# Fitting a nanobody onto a strand, a helix and an acidic patch

The surface covered here combines an exposed strand edge, the end of a neighbouring helix and an acidic residue just beyond it. It belongs to a DUF4123 domain-containing protein from Hyphomicrobiales, and the binder is a nanobody. Every verdict on binding below, like every structure, is a computed prediction, not a measurement.

Target sequence: MNDTQAAEPIYAVVDTAQNPRLYGLVQSCSQAMCLFFGNVAEPLNRAAPYLVRIDRQEPLYKAWVEEGSDRNWGIFIRSGLPIEQLARRLRHFLQARLPDGMIVQFRFYDPRVFNAFIVTCSADELSAWFSGVAAYIVQRQGEPGYFDYGLHGGGLHDAGRPLQRLPG

Starting nanobody sequence: QVQLQESGGGLVQAGGSLRLSCAASGTTFNILVMGWYRQAPGKEREFVATILSDGTPRYADSVKGRFTISRDNAKNTVYLQMNSLKPEDTAVYYCAVRLRDSYGGLYWGQGTQVTVSS

Co-folded model of the target and the binder:
């Protein structure tokens, strides 16, 4: 009998702005947190990013398997952190300073934004992004499957072969 | 505050070579990363190569070994030498820069068409 190591949890950051069903699907999850600070009033709460611990038995996962591919619903994260700790870390990345000093929301949970951004990171930036995170698992539009971004020897590594199934 | 001028695109037969250039002007002293992305019809823009100010390059797997990125920091210019071109390299190629102390704020060029015929 082979020894089995416990797999780290899979989370998603769900961009509820991408599809009107997503807010309701997120609200049905047993472990979900809005990444925006404070009380978020309607209608903004229906367009906010939510951190969800993925559970294959829940309607969000099933909907994603059936219709979420290539729709930019969000990104997946492999992490051993509890959801509250992971949310705190991710919230630090929600804001970006533009060259003119303006502070804007950084939509890192949009797969298109993440894919373009992560490859520009220096070693120090990668260290911050992967602190407490084993992998960012992101779809590239027009390509099948999901790509793992990880940190190996201080450098960015993608797995090279896309995962053929939704993480989780 | 940063303007990007791309050049070097065109039509080439499979197996051929092209060299792309992109010069940055304006407020350029704080450029951390210069790079190239490409977009084929019906696809999202994808990473091709980036190069940090210290010369450290990174390449997409699909171009590794065929493309070489380099930069001239004195001229704020990035180059992409593309060898052994394939029809699947056909795309609009975009120059991009990211400034130090900013993320999410890439500056983009207008793009230059590269077409590789079979």
């Amino acid at each position: 009998m082979n020894d089995t190591q416990a797999a780290e949890p899979i989370y998603a950051v769900v961009d509820t702005a991408q599809n009107p069903r997503l807010y309701g699907l997120v609200q049905s999850c047993s472990q979900a947190m809005c990444l925006f600070f404070g009380n978020v009033a309607e209608p903004l709460n229906r367009a906010a990013p939510y951190l969800v611990r993925i559970d294959r038995q829940e309607p969000l996962y099933k909907a994603w398997v059936e219709e979420g591919s290539d729709r930019n619903w969000g990104i997946f994260i492999r992490s051993g952190l509890p959801i509250e700790q992971l949310a705190r870390r991710l919230r630090h990345f929600l804001q970006a300073r533009l060259p003119d000093g303006m502070i804007v929301q950084f939509r890192f949970y949009d797969p298109r934004v993440f894919n373009a951004f992560i490859v520009t990171c220096s070693a120090d930036e990668l260290s911050a992004w992967f602190s407490g995170v084993a992998a960012y698992i992101v779809q590239r539009q027009g390509e099948p499957g999901y790509f793992d971004y990880g940190l190996h020897g201080g450098g960015l590594h993608d797995a090279g072969r896309p995962l053929q199934r939704l993480p989780g | 505050q940063v303007q990007l001028q791309e050049s070097g695109g065109g039509l080439v037969q499979a197996g051929g070579s092209l060299r792309l250039s992109c010069a940055a002007s304006g407020t350029t002293f704080n450029i951390l990363v210069m790079g190239w992305y490409r977009q084929a019809p019906g696809k999202e823009r994808e990473f091709v190569a980036t190069i940090l100010s210290d010369g450290t390059p990174r390449y997409a797997d699909s171009v590794k070994g065929r493309f070489t990125i380099s930069r001239d920091n004195a001229k704020n210019t990035v180059y992409l030498q593309m060898n052994s071109l394939k029809p699947e390299d056909t795309a609009v190629y975009y120059c991009a820069v990211r400034l130090r102390d900013s993320y999410g704020g890439l500056y983009w060029g207008q793009g230059t068409q590269v077409t590789v015929s079979s």

Numbering runs sequentially along each chain, not by an antibody scheme. On the target, the strand contributes A96, R97 and L98, the helix A116 to T120, and nearby loops F106 and R107; E125 supplies negative charge. In the starting model, binder R98 in CDR3 formed a salt bridge with target E125 and hydrogen bonds at T120. Binder R58 in CDR2 hydrogen-bonded to the backbone of target V119, while framework residues Y37 and F47 packed against A116 and V119. Binder Y103 lay against target A96, F106 and F117.

## 1. R98E and D101Y

Logged: R98E and D101Y, both in CDR3. Predicted affinity for the target: much worsened, so the starting design remained the running best. Binder R98 had paired with target E125 and packed on F117 and T120; D101 had only grazed target R97. The model found no reliable placement for the variant. A likely reason is charge, since E98 would face target E125 with a like charge.

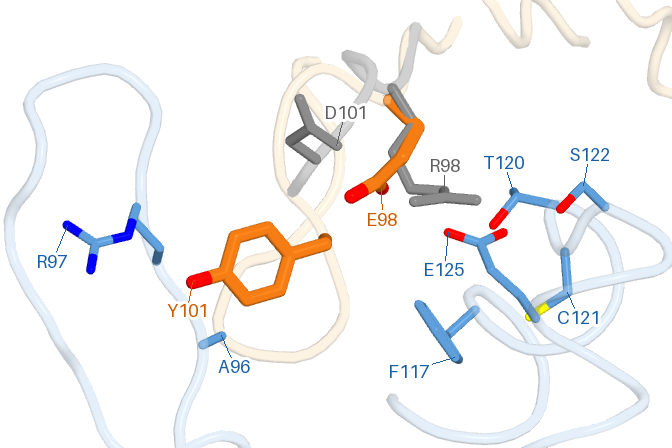
Close-up of R98E and D101Y, with the old side chains in gray, the new ones in orange and target residues including R97, F117, T120 and E125 in blue. Each close-up shows one of several predicted models, with close polar atoms joined by dashes; the description keeps to bonds found in a majority of the models.

## 2. S102D and G105Y

As a result of S102D and G105Y, both in CDR3, predicted affinity toward the target was gained by a wide margin, and this variant became the running best. Binder S102 had hydrogen-bonded to the backbone of target R97; D102 made only light contact there. G105 had hardly met the target, whereas Y105 packed on L98 and P99. Nearby, binder Y103 gained a backbone-to-backbone hydrogen bond with target R97 and another hydrogen bond to W129, but left A96. The larger aromatic surface at 105 may have helped, though the two substitutions were not separated.

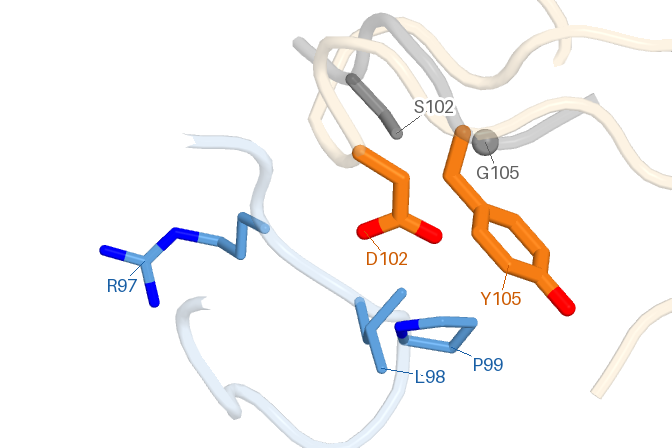
Close-up of S102D and G105Y beside target residues R97, L98 and P99.

## 3. V33P, R58K and Y107M

After V33P in CDR1, R58K in CDR2 and Y107M in CDR3, the binder was predicted to hold on to the target far more loosely than the running best did, and it was set aside. Binder V33 had packed on target T120, R58 had hydrogen-bonded to the backbone of V119 and packed on V119 and L156, and Y107 had rested on P99. No dependable pose emerged. Lysine keeps arginine's charge but has fewer hydrogen-bonding groups, which may be part of the problem; the other two substitutions could also have contributed.

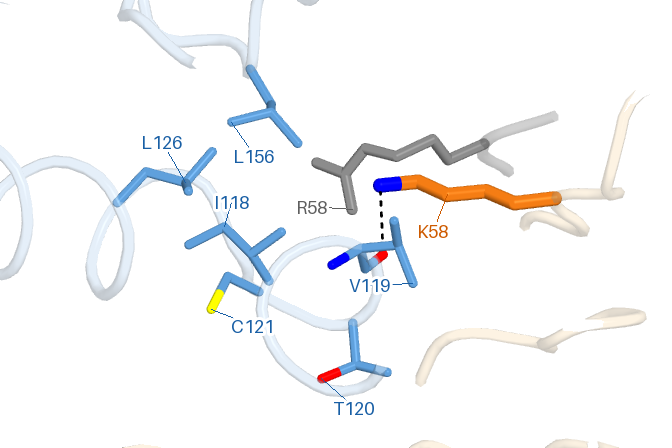
Close-up of R58K, with target residues including V119, C121 and L156.

## 4. R58W, D102Y and G104F

If I had to sum up R58W in CDR2 with D102Y and G104F in CDR3 in a word, it would be worse, and by a large predicted margin. The running best stood. This time the binder was modelled elsewhere on the target: W58 packed on G24 and L25, Y102 on F37, G38 and R91, and F104 on A32, M33, I83 and E84. The original contacts of binder R58 with target V119 and L156 were gone. Three bulky aromatic side chains may have favored other greasy surface, but the model cannot say which mattered most.

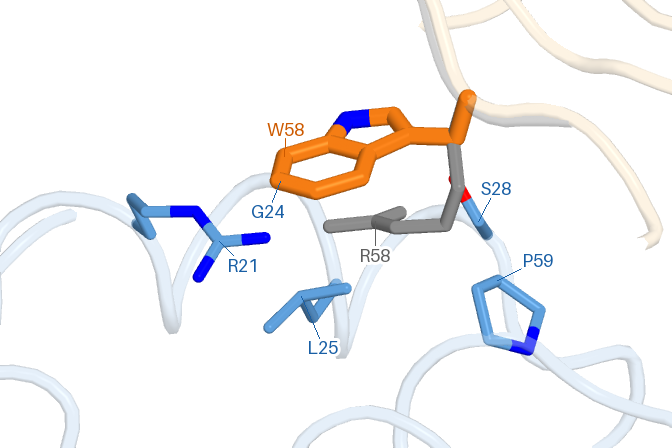
Close-up of R58W, with the old binder laid onto the new pose and target residues including G24, L25 and P59.

## 5. L32R and D102E

Logged: L32R in CDR1 and D102E in CDR3. Predicted affinity for the target: worsened, plainly though not drastically, and the running best was kept. Binder L32 had only brushed target E125, and R32 formed a salt bridge with it. E102, however, lost the light contacts D102 had made with target R97, L98 and P99. Binder Y103 also lost its hydrogen bonds to R97 and W129 and its packing on F117. The new charge pair apparently did not make up for these losses.

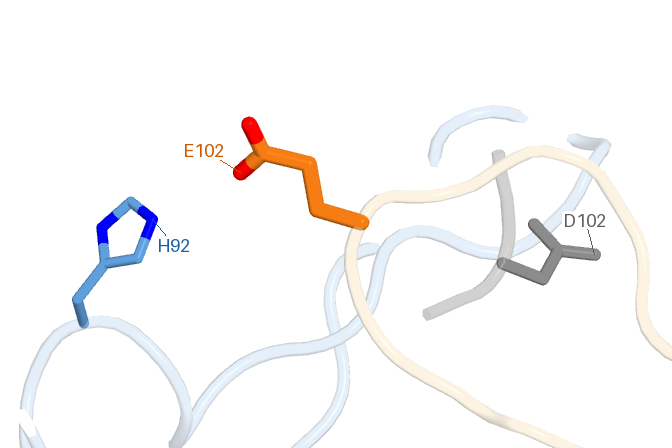
Close-up of D102E, with the old binder laid onto the new pose and target residue H92 drawn.

## 6. L32I, V33P and L52G

As a result of L32I and V33P in CDR1 and L52G in CDR2, predicted affinity toward the target was lost heavily, leaving the running best unchanged. Binder L32 had sat lightly near target E125, V33 had packed on T120, and L52 on S122. The variant had no trustworthy pose. Glycine has no side chain to replace leucine's packing, a plausible contributor, but the blame cannot be divided among the three.

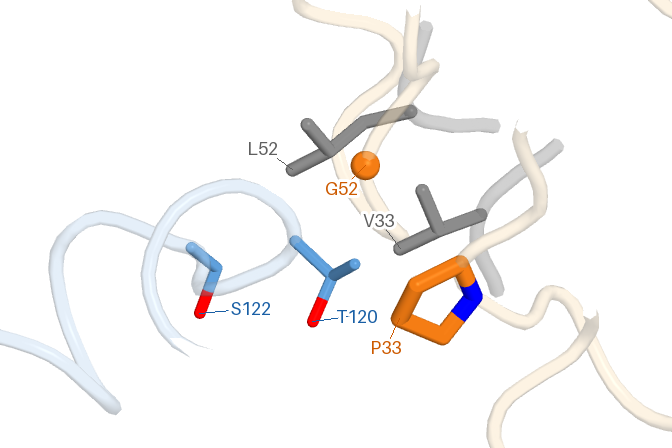
Close-up of V33P and L52G beside target residues T120 and S122.

## 7. R98N, G104S and Y105I

After R98N, G104S and Y105I, all in CDR3, the binder was predicted to hold on to the target much more loosely than the running best did, and the variant was dropped. Binder R98 had bonded to target T120 and E125, Y105 had packed on L98 and P99, and G104 had skimmed A96, F106 and F117. No clear placement survived. Asparagine is neutral, so the salt bridge with target E125 could not form, which probably hurt.

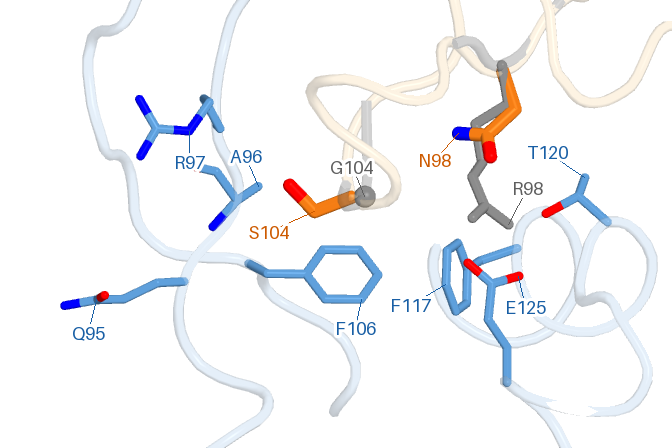
Close-up of R98N and G104S, with target residues including A96, F106, F117, T120 and E125.

## 8. R98Y and L106M

If I had to sum up R98Y and L106M, both in CDR3, in a word, it would be worse, with a large predicted loss. The running best carried on. Binder R98 had made its salt bridge with target E125 and its hydrogen bonds at T120, while L106 had packed on A116. The model gave no settled pose. Tyrosine offers size and a ring but no positive charge for target E125, the likeliest weakness, although L106M was not tested alone.

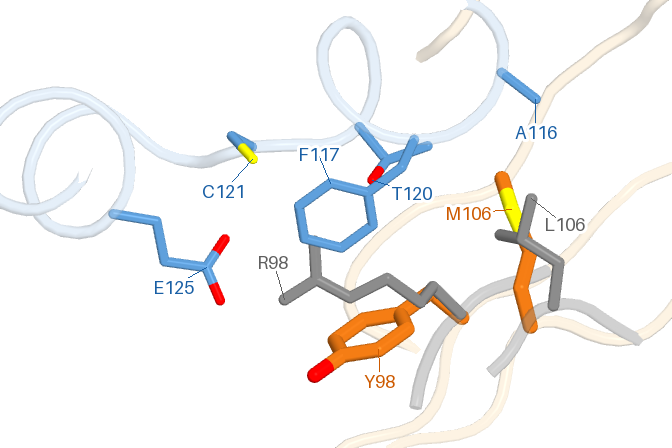
Close-up of R98Y and L106M, with target residues including A116, F117, T120 and E125.

## 9. Y103F and G104A

Logged: Y103F and G104A, neighbours in CDR3. Predicted affinity for the target: strongly worsened, so the running best was retained. Binder Y103 had hydrogen-bonded to target R97 and W129 and packed on F106 and F117. F103 packed on R97, L98 and P99 instead, while A104 took up contact with F106 and F117. Phenylalanine lacks the hydroxyl that tyrosine can use for hydrogen bonding, which may explain the lost bond to target W129.

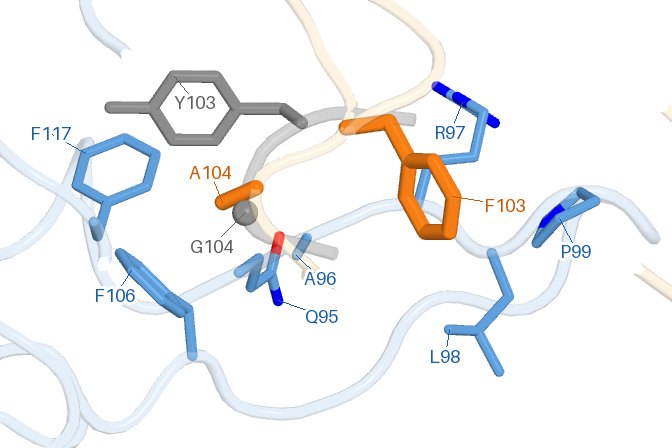
Close-up of Y103F and G104A, with target residues including R97, L98, F106 and F117.

## 10. Y103F and G104P

As a result of Y103F and G104P, again both in CDR3, predicted affinity toward the target was lost by a large margin, and the running best held its place. Binder F103 once more packed on target R97, L98 and P99, without Y103's hydrogen bonds. P104 packed on A96, F106 and F117, where G104 had barely reached. Y103F was common to this variant and the previous one, so losing the tyrosine hydroxyl is a reasonable suspect, not a proven cause.

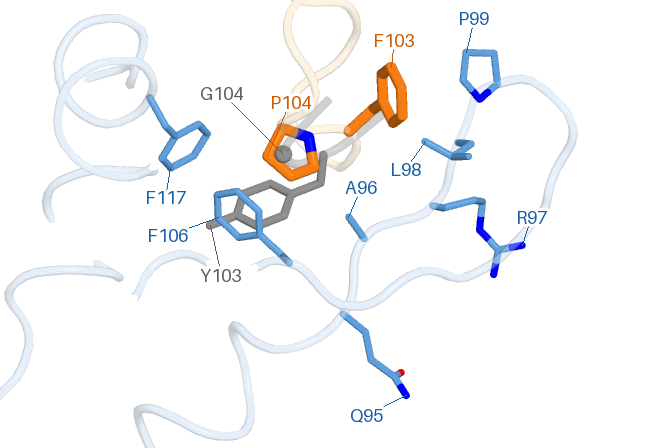
Close-up of Y103F and G104P, with target residues including R97, L98, F106 and F117.

## 11. P57T and G104Y

After P57T in CDR2 and G104Y in CDR3, the binder was predicted to hold on to the target more tightly than the running best did, and it took over that role. Position 57 had no steady target contact before or after. Binder Y104, by contrast, packed on target F106, F117, C121, E125 and W129 and hydrogen-bonded to W129. There were costs: R98 no longer packed on F117, and Y103 lost its backbone bond to R97 and its packing on F106. The broad aromatic contact at 104 probably outweighed them.

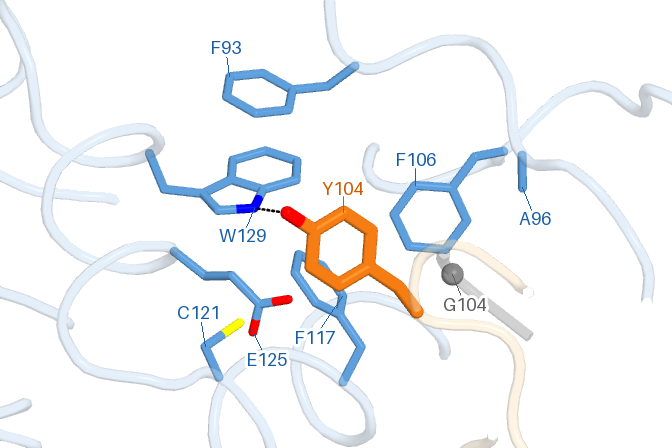
Close-up of G104Y, with target residues including F106, F117, E125 and W129.

## 12. F29L and Y105F

If I had to sum up F29L in CDR1 and Y105F in CDR3 in a word, it would be neutral: predicted binding was about the same, and the running best was not replaced. Binder F29 had grazed target P99, and L29 had no steady contact. Y105 had by now lost its steady contacts, while F105 packed on A96, L98, V104 and F106. Why this added packing brought no predicted gain is not clear from the contacts.

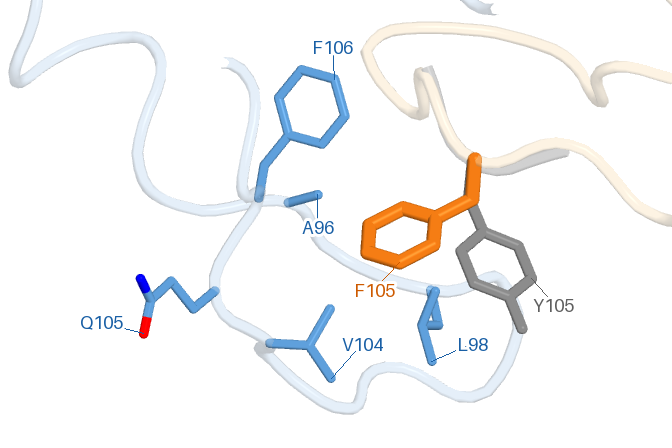
Close-up of Y105F beside target residues A96, L98, V104, Q105 and F106.

## 13. L52V and R98H

Logged: L52V in CDR2 and R98H in CDR3. Predicted affinity for the target: far worse, with no change to the running best. Binder L52 had packed on target S122, and R98 still held E125 and T120. The variant could not be placed with confidence. Histidine is smaller than arginine and often uncharged, so it was probably a poor partner for target E125; the trimmed side chain at 52 may also have mattered.

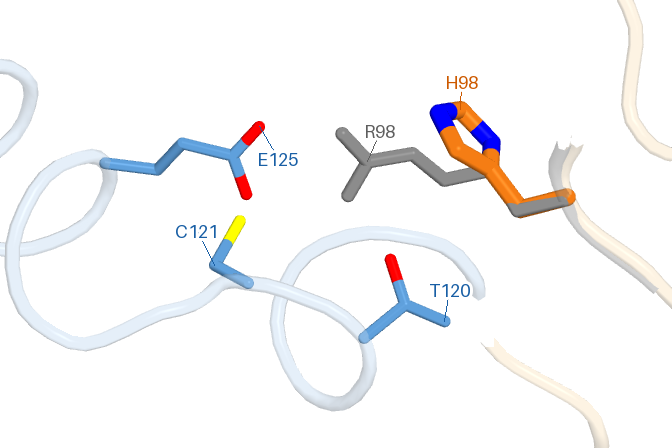
Close-up of R98H beside target residues T120, C121 and E125.

## 14. V33S, Y104P and Y107F

As a result of V33S in CDR1 with Y104P and Y107F in CDR3, predicted affinity toward the target was gained, and the variant became the running best. Binder S33 still packed on target T120. P104 gave up Y104's contacts with C121, E125 and W129 but kept F106 and F117 and added A96. F107 lost the contact with P99, and R98 regained packing on F117. Hydrogen bonds from binder E44, T50 and R98 to target N115, V119 and T120 disappeared, so the contacts do not account for the gain.

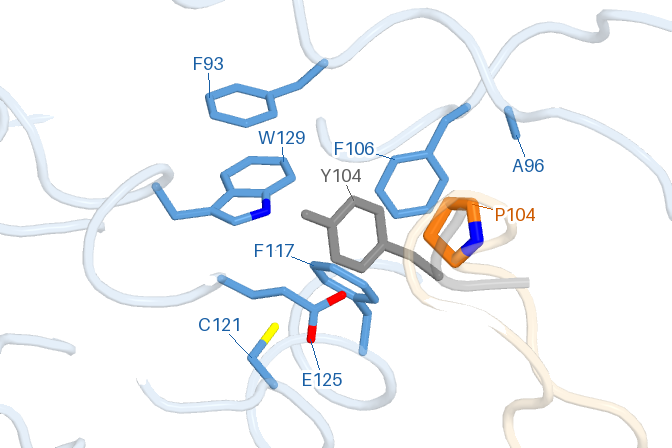
Close-up of Y104P, with target residues including A96, F106, F117, E125 and W129.

## 15. D102F, P104L and L106E

After D102F, P104L and L106E, all in CDR3, the binder was predicted to hold on to the target far more loosely than the running best did, which therefore stayed. Binder D102 had by now formed a salt bridge with target R97; F102 packed on R97 and L98 instead. L104 kept A96 and F106 but not F117, and E106 lost L106's light contacts. Loss of the negative charge opposite target R97 is one likely cause among three substitutions.

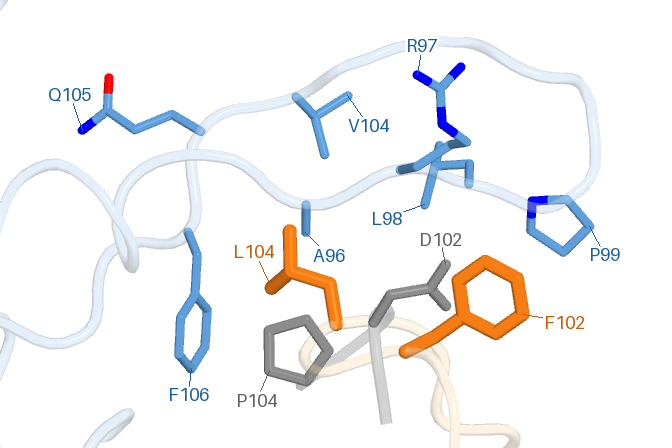
Close-up of D102F and P104L, with target residues including A96, R97, L98 and F106.

## 16. L52S and R58V

If I had to sum up L52S and R58V, both in CDR2, in a word, it would be worse, and heavily so by prediction. The running best was untouched. Binder L52 had packed on target T120, and R58 had hydrogen-bonded to the backbone of V119 and C121. No firm pose was found. Valine's side chain cannot form hydrogen bonds, so those links would be lost, though L52S may have added to the damage.

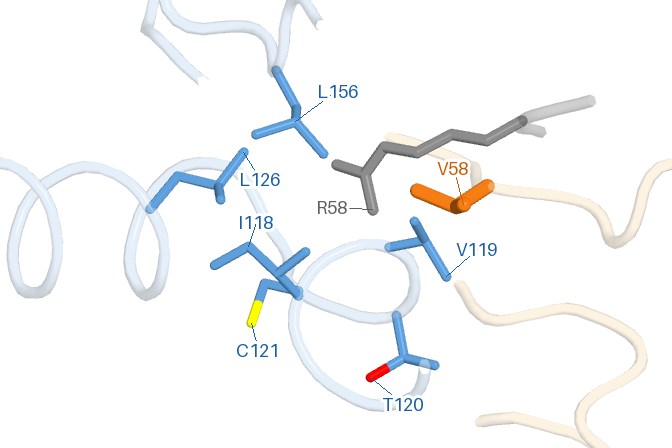
Close-up of R58V, with target residues including V119, T120, C121 and L156.

## 17. L32Y, R58K and Y105T

Logged: L32Y in CDR1, R58K in CDR2 and Y105T in CDR3. Predicted affinity for the target: far worse, and the running best again stood. Binder L32 had lain lightly against target E125. R58 had bonded to the backbone of V119 and C121, and Y105 had bonded to that of Q105 and R107 while packing on F106 and V113. The model offered no reliable pose. Threonine has no aromatic ring to fill Y105's place, one probable factor among three.

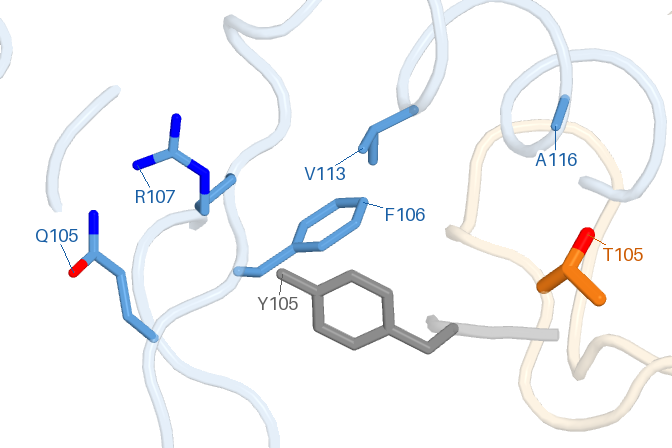
Close-up of Y105T, with target residues including F106, R107 and V113.

## The best design and what this target wants

The overall best was the variant from trial 14, predicted to bind far more tightly than the starting design. It carried V33S, P57T, S102D, G104P, G105Y and Y107F.

Best design sequence: QVQLQESGGGLVQAGGSLRLSCAASGTTFNILSMGWYRQAPGKEREFVATILSDGTTRYADSVKGRFTISRDNAKNTVYLQMNSLKPEDTAVYYCAVRLRDDYPYLFWGQGTQVTVSS

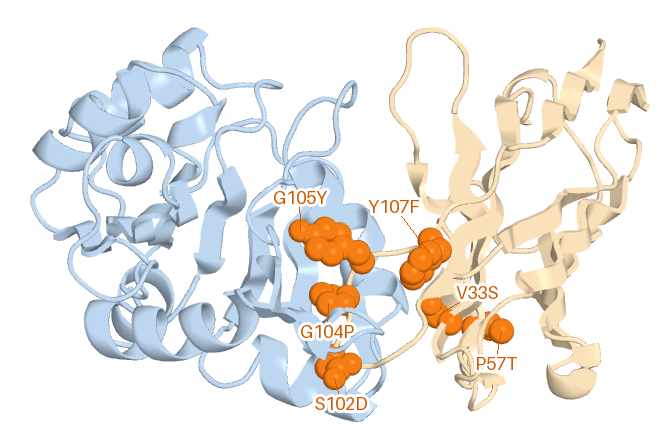
The whole complex, with the target in pale blue, the binder in pale orange and the side chains that differ from the start as orange spheres.

The predictions favored a long, positively charged side chain at binder position 98, facing target E125. Glutamate, asparagine, tyrosine and histidine all fared far worse there, though always with company. Arginine also looked best at 58, where it reached the backbone of target V119 and C121; lysine, tryptophan and valine all came with large predicted losses.

Along the target strand, aspartate suited position 102 opposite R97, and its glutamate, tyrosine and phenylalanine variants ranked lower. Tyrosine seemed worth keeping at 103. At 105 an aromatic side chain was favored: tyrosine arrived with a large gain, phenylalanine was neutral, and isoleucine and threonine appeared in failing combinations. Position 104 depended on its surroundings, since proline accompanied both a loss and a gain; tyrosine also came with a gain.

Leucine was the safer choice at 32, 52 and 106. Position 33 accepted serine, while proline appeared only in poorly predicted variants. Position 107 accepted phenylalanine, but methionine came with a loss. Because most substitutions were tested together, these remain preferences, not isolated effects. The main things to avoid are losing the positive charge near target E125, losing the negative charge near R97, and giving up the hydrogen bonds of R58.